Scientist: The target is a fibronectin type-III domain-containing protein from Acidobacteriota.

Target sequence: MDELTPKQCEAIAQNHAIELRFTKPAGLTLEVWRREGDTTGWELIAATTRQRYVDRPTKPGQYYEYRTRAKKGEAVSDFSPSTVVYGK

Starting nanobody, numbered sequentially like the target: QVQLQESGGGLVQAGGSLRLSCAGSGRTFSSYNVAWFRQAPGKEREFVSSISWNGGNIVYRDSVKGRFTIARDNAANAVYLQMNSLKPEDTAVYYCAARDSRGDATYWGQGTQVTVSS

Computed backbone of the complex, before any changes:
Amino acid sequence: MDELTPKQCEAIAQNHAIELRFTKPAGLTLEVWRREGDTTGWELIAATTRQRYVDRPTKPGQYYEYRTRAKKGEAVSDFSPSTVVYGK
Amino acid sequence: QVQLQESGGGLVQAGGSLRLSCAGSGRTFSSYNVAWFRQAPGKEREFVSSISWNGGNIVYRDSVKGRFTIARDNAANAVYLQMNSLKPEDTAVYYCAARDSRGDATYWGQGTQVTVSS
Repeated sequence: MDELTPKQCEAIAQNHAIELRFTKPAGLTLEVWRREGDTTGWELIAATTRQRYVDRPTKPGQYYEYRTRAKKGEAVSDFSPSTVVYGK
Repeated sequence: QVQLQESGGGLVQAGGSLRLSCAGSGRTFSSYNVAWFRQAPGKEREFVSSISWNGGNIVYRDSVKGRFTIARDNAANAVYLQMNSLKPEDTAVYYCAARDSRGDATYWGQGTQVTVSS
């Protein structure tokens, strides 16, 4: 599973949304994890096979952090490096 | 584990400048993402700026863009926040926080007071 550990995702702030873009093999399922602010723990917000995901709604001016890991059945990879983005 | 110590706070007149330092201890400080947060009395703590471990991802809150600059010096195990054109609304306790590159663990400093008089 560790060889499937995802690369750091791109995060692009949009109006009340954050678009995440992934570089991964087609069909690989990624769990998408998020934290916001300094006090929020990590939350699983999606699992997707797509090369992008839009996190909506997000708050203007809010600090967000995202990370992903690959999932195959019950097996999971290590987490990707995280990405910080400031909401619009 | 990493320990953080903020310094450089103080009293300054509006329009003035201060440079905050976040000194890290431990061999792995250079592998940590570092952020500055601030908290004014009666308000929630808010994000100010962050810099990734490799310097490649730098983020500012909108209200400080163009006035504050974050930088790191890994040889010195330090992250700096240069604060220019200070306003009374920048008055707060400033905290640095370090997170590993995956965001798994967070370490906080004790805070340094910044007071901007009008």

Colleague: Every structure and binding outcome here is an in silico prediction, not a measurement.

Scientist: The first trial is V59I+R102Q. How does it fare?

Colleague: It scores below the starting design. Binder V59 in CDR2 rests against target V84 and Y86, while R102 in CDR3 lies against target F79 and hydrogen-bonds to R67 through its backbone. The variant cannot be placed reliably, so the cause is unclear. We keep the original.

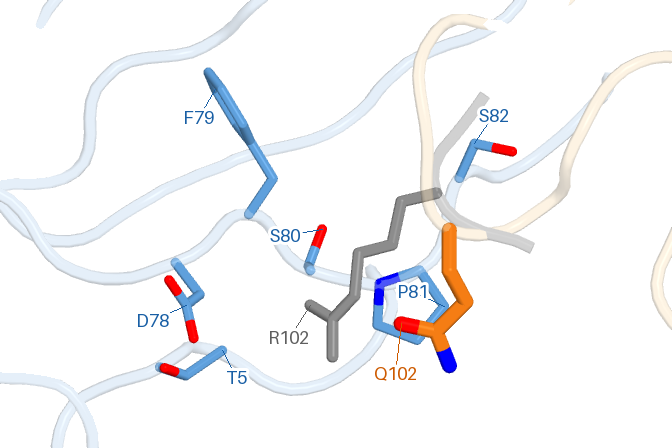
R102Q near target F79, S80 and P81, with the old side chain gray, the new one orange and target residues blue. In every panel, a dashed line is a polar contact in that particular model; the description keeps to bonds found in a majority of the models.

Scientist: What about S101G+T106N, both in CDR3?

Colleague: The modelled interaction gets stronger. Binder S101 hydrogen-bonds to target S82, whereas G101 bonds through its backbone to R67. T106 only grazes target R35, but N106 sits against T40 and hydrogen-bonds to it. Glycine's flexibility and asparagine's amide may both help the loop settle. This becomes the best design so far.

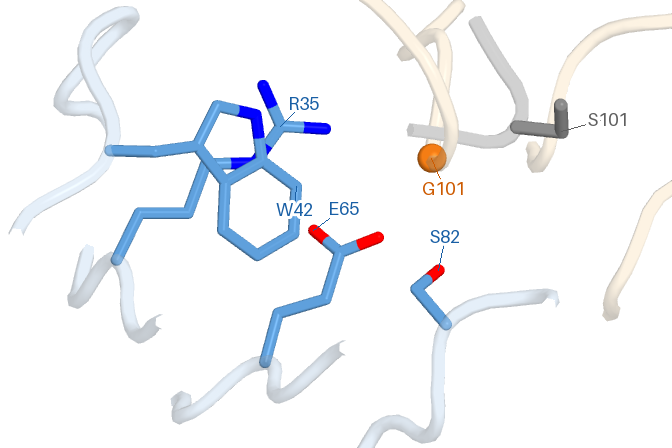
S101G near target R35, W42, E65 and S82, with the old binder laid onto the new pose.

Scientist: And D100N+G103K on that design?

Colleague: It scores about level. Binder position 100 loses its backbone hydrogen bond to target R35, and 103 loses its own to W42, with the lysine only brushing W42 and R67. Those bonds seem dispensable. Neither substitution is kept.

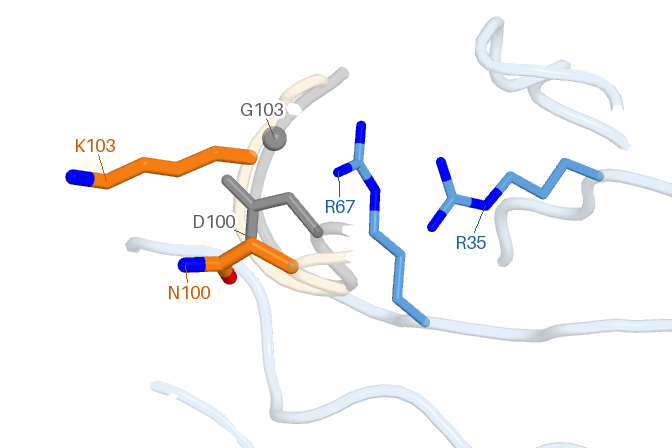
D100N and G103K beside target R35 and R67.

Scientist: How does D104Q+N106L do?

Colleague: It falls far below the best design so far, with no dependable pose. Binder D104 only skims target T40 and W42 here, though it pairs with R67 in the starting design. Glutamine removes that charge, and leucine cannot reproduce N106's hydrogen bond to target T40. Either loss could matter.

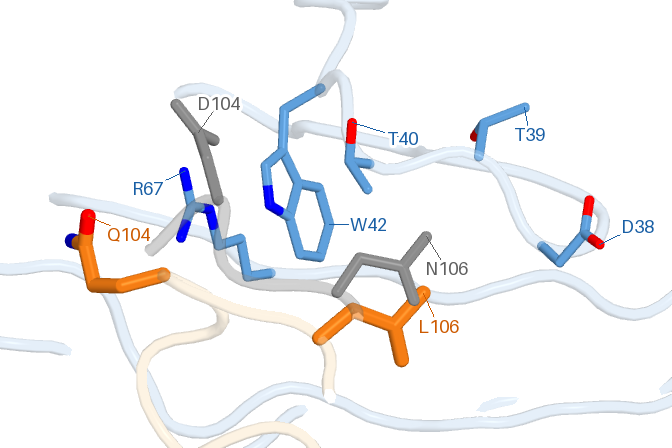
D104Q and N106L near target T40, W42 and R67.

Scientist: Suppose we take G101S+G103T.

Colleague: The modelled interaction is essentially unchanged. Binder S101 trades glycine's backbone bond to target R67 for contact with P81 and S82, and T103 retains the backbone bond to W42. Small polar residues appear acceptable at both sites, but we keep the glycines.

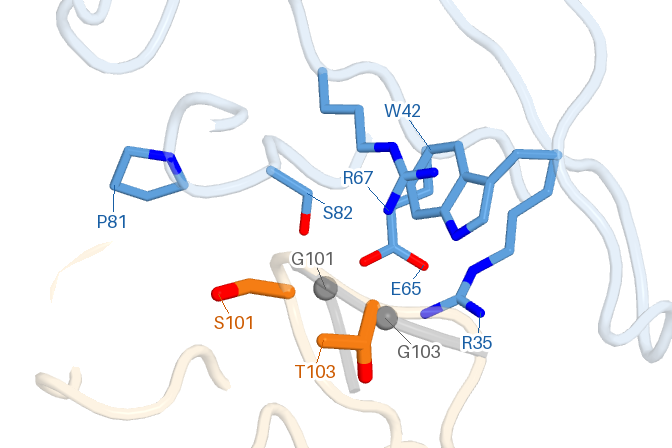
G101S and G103T near target W42, R67, P81 and S82.

Scientist: What happens with R99H+G101R?

Colleague: The modelled interaction gets much weaker, and the pose is uncertain. Binder R99 in CDR3, despite lying near the positive target R35, forms a salt bridge with E65 and hydrogen-bonds to Y63 and the T39 backbone. Histidine is shorter and mostly neutral, so it probably cannot span these partners. Arginine at 101 may also crowd the loop where it meets target R67.

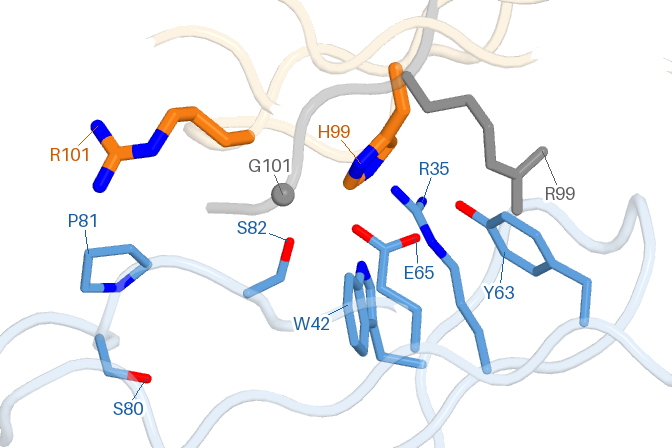
R99H and G101R near target R35, Y63 and E65, with the variant laid onto the earlier pose.

Scientist: And N57Y+G103D?

Colleague: That scores about the same as the best design so far. In CDR2, tyrosine preserves binder N57's hydrogen bond to the target V84 backbone. D103 gives up glycine's bond to target W42 and finds no lasting partner, and binder R99 and R102 lose hydrogen bonds too. The pair is tolerated but not adopted.

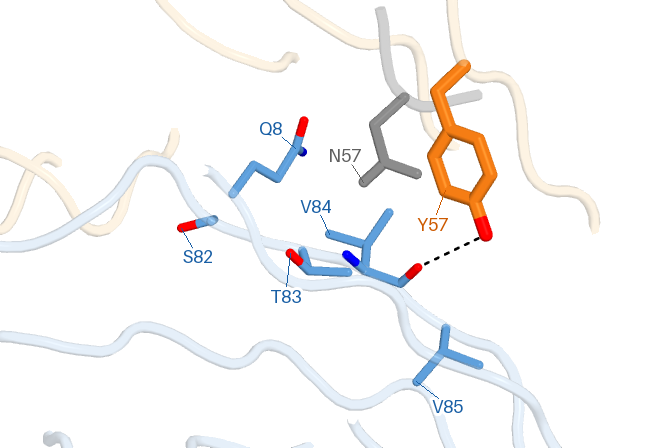
N57Y beside target T83, V84 and V85.

Scientist: What does S50D+R102G do?

Colleague: It scores far below, and its placement is unreliable. Binder R102 lies along target S80 and P81 and hydrogen-bonds to the F79 backbone, so glycine strips away a side chain that covers this loop. In CDR2, aspartate puts a charge where S50 grazes the hydrophobic target V84. Both changes are plausibly costly.

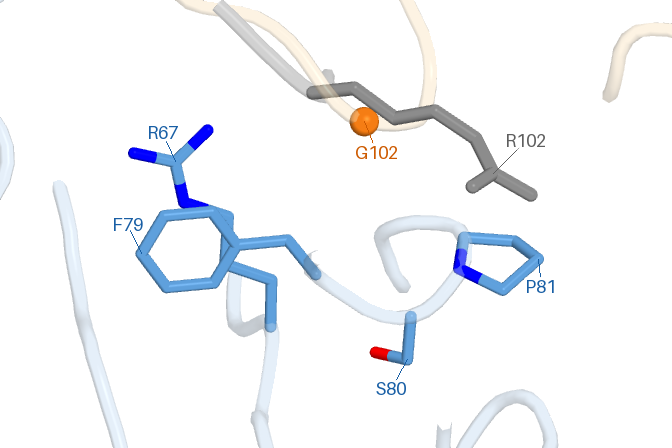
R102G near target R67, F79, S80 and P81.

Scientist: How about V59I+R99D?

Colleague: The modelled interaction weakens sharply, leaving no trustworthy pose. Isoleucine only slightly enlarges binder V59, which touches target V84, V85 and Y86. Aspartate shortens R99 and reverses its charge near target E65. That looks the likelier cause, though the pair doesn't separate them.

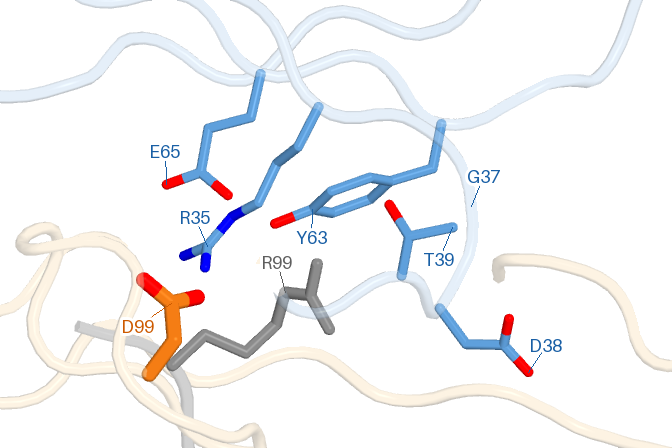
R99D near target R35, T39, Y63 and E65, with the variant laid onto the earlier pose.

Scientist: Next is N57Y+G101L.

Colleague: It lands far below the best design so far and cannot be placed with confidence. N57Y is tolerated alongside G103D, so suspicion falls on leucine. Binder G101 brings its backbone up to target R67, and a bulky side chain may prevent that approach.

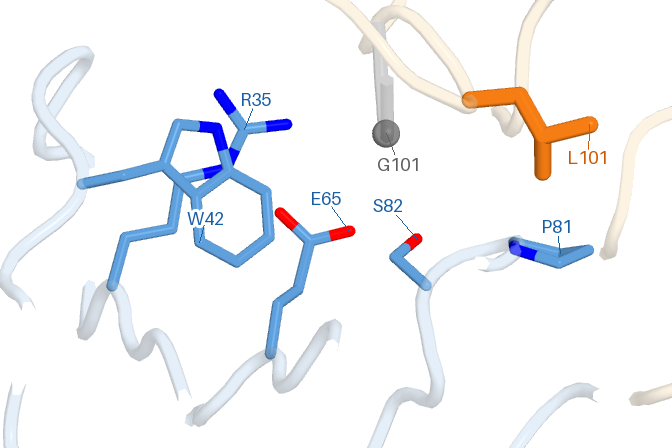
G101L near target R35, W42, E65, P81 and S82.

Scientist: What comes of N33L+R102Q?

Colleague: It scores above the best design so far. In CDR1, binder N33 hydrogen-bonds to target E65 and S82, while leucine instead makes hydrophobic contact with V84. Q102 keeps arginine's hydrogen bonds to target R67 and the F79 backbone, and lies along F79, S80 and P81. Better nonpolar contact could explain the gain, but neither substitution can be credited alone. Both go forward.

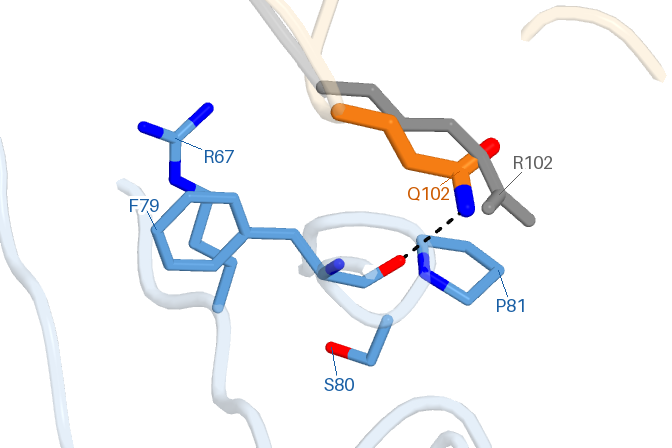
R102Q against target R67, F79, S80 and P81.

Scientist: From there, L33F+S50V?

Colleague: The modelled interaction becomes far weaker, with no clear pose. Binder L33 rests on target V84, and S50 lightly touches Y63 and V84. Both substitutions add bulk over the same patch of strand, which may overfill it.

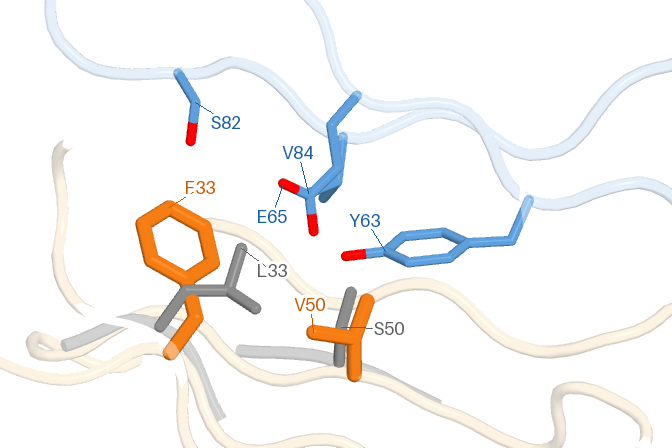
L33F and S50V near target Y63, E65, S82 and V84.

Scientist: And V59I+G103K?

Colleague: This scores far above the best design so far. Binder I59 adds target V85 to valine's contacts with V84 and Y86. K103 loses glycine's backbone bond to target R67 and has no steady partner. Elsewhere, binder S50 gains a hydrogen bond to target Y63 and binder D62 a backbone bond to Y86, while N57 and R99 lose bonds to target V84 and Y63, respectively.

A snugger fit on the strands is a reasonable inference, though lysine could contribute indirectly. We keep both. The design now includes V59I and R102Q, the pair that scores below in the first trial, so their effect seems to depend on the surrounding sequence.

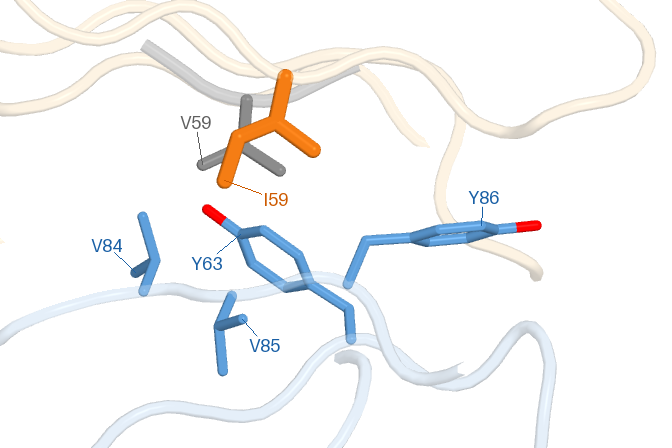
V59I against target Y63, V84, V85 and Y86.

Scientist: What about G101V+Q102V?

Colleague: It drops far below the new best, and no pose is convincing. Branched valine may restrict the backbone that binder G101 presents to target R67. At 102, it lacks glutamine's reach along target F79, S80 and P81, as well as its polar tip.

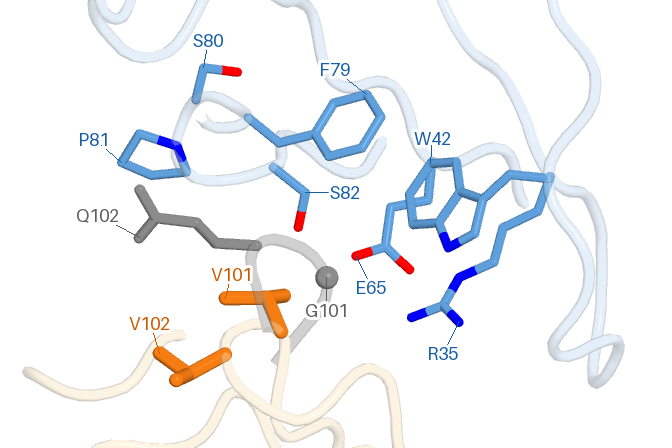
G101V and Q102V near target F79, S80 and P81, with the variant laid onto the earlier pose.

Scientist: How does L33R+D104A turn out?

Colleague: The modelled interaction is much weaker, and the binder's position is uncertain. Binder D104 now forms a salt bridge with target R67 and a hydrogen bond to W42, and alanine's side chain can make neither. Arginine also puts a charge where L33 meets the nonpolar target V84. Either could account for the drop.

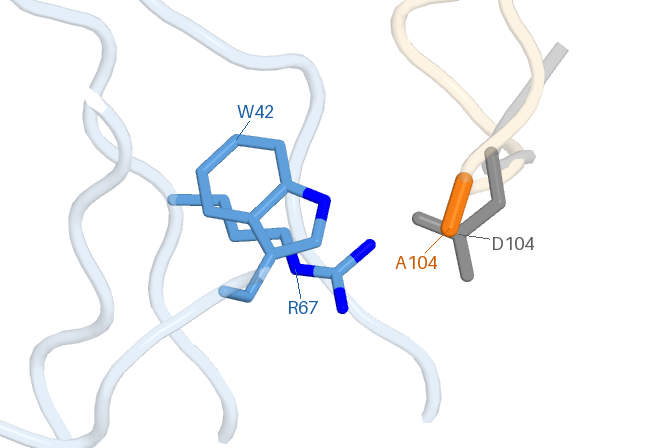
D104A near target W42 and R67, with the variant laid onto the earlier pose.

Scientist: And R99L+Q102F?

Colleague: That scores far below, without a reliable pose. Binder R99 now hydrogen-bonds to the backbone of target G37 and T39, and Q102 to that of F79. Leucine and phenylalanine have no side-chain donors, so these target backbone groups would probably go unpartnered.

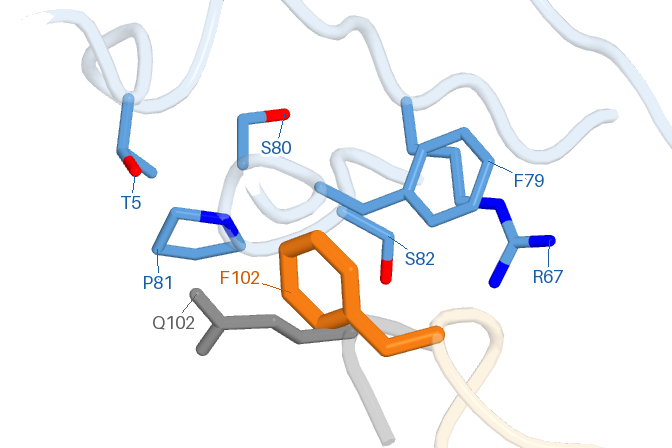
Q102F near target F79, S80 and P81, with the variant laid onto the earlier pose.

Scientist: What of A35V+R99Y?

Colleague: The modelled interaction gets far weaker, with no settled placement. Binder A35 in CDR1 just reaches target Y63, and valine may crowd it. Tyrosine can donate a hydrogen bond, but its rigid ring is unlikely to follow R99's path to the target G37 and T39 backbone.

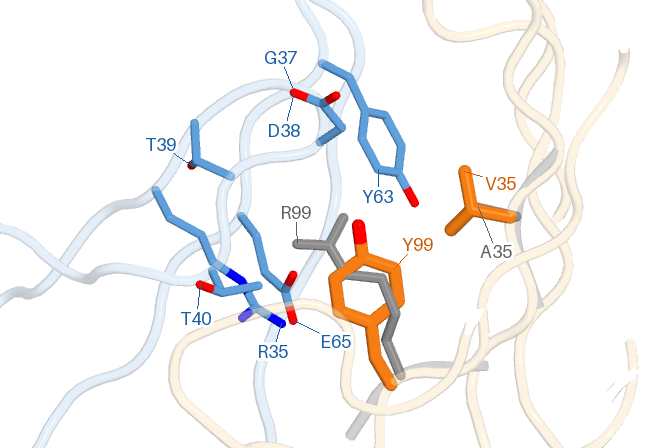
A35V and R99Y near target G37, T39 and Y63, with the variant laid onto the earlier pose.

Scientist: And Q102R+N106S?

Colleague: It scores far below the best design so far. Binder R102 still touches target S80 and P81 but loses glutamine's contact and hydrogen bond with F79. S106 only grazes target R35 and T40, whereas asparagine sits against T40. Binder S50 also loses target Y63, and D104 its bond to W42, although R99 regains the salt bridge with E65. Arginine serves at 102 in earlier designs, so the loss may reflect a wider shift in fit. We keep Q102 and N106.

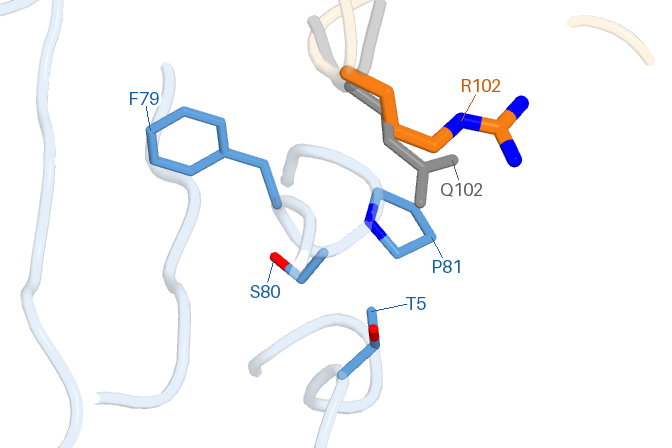
Q102R beside target T5, F79, S80 and P81.

Scientist: Which design is best overall?

Colleague: The one from the V59I+G103K trial, carrying N33L+V59I+S101G+R102Q+G103K+T106N. It scores far above the start, and its predicted interface is confident.

Its sequence: QVQLQESGGGLVQAGGSLRLSCAGSGRTFSSYLVAWFRQAPGKEREFVSSISWNGGNIIYRDSVKGRFTIARDNAANAVYLQMNSLKPEDTAVYYCAARDGQKDANYWGQGTQVTVSS

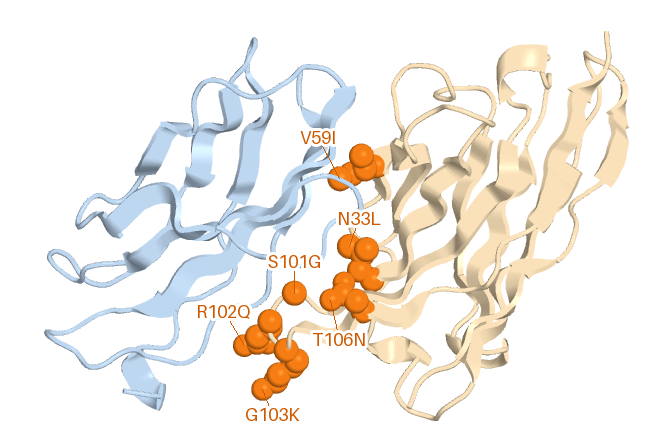
The whole final complex, with the target pale blue, the binder pale orange and side chains that differ from the start as orange spheres.

Scientist: So what does this target want from a binder?

Colleague: The predictions favor medium-sized hydrophobic side chains, binder L33 and I59, over the target's V84 to Y86 strand, with small S50 beside target Y63. The binder framework, untested by substitution, supports this: F47, R61 and D62 meet target Y86, while F37, R45 and W108 surround target D38.

In CDR3, they favor arginine at 99 reaching the target's G37 to T39 loop, glycine or perhaps serine at 101, and a long polar side chain at 102 along target F79 to P81, with glutamine in the best design. They also favor aspartate at 104 for target R67 and W42, and asparagine at 106 against target T40. Binder positions 57, 100 and 103 look more permissive.

They disfavor replacing R99, adding bulk at 101, removing the polar side chain at 102 or the charge at 104, and crowding or charging 33 and 50. Since every trial pairs substitutions, each of these preferences remains an inference.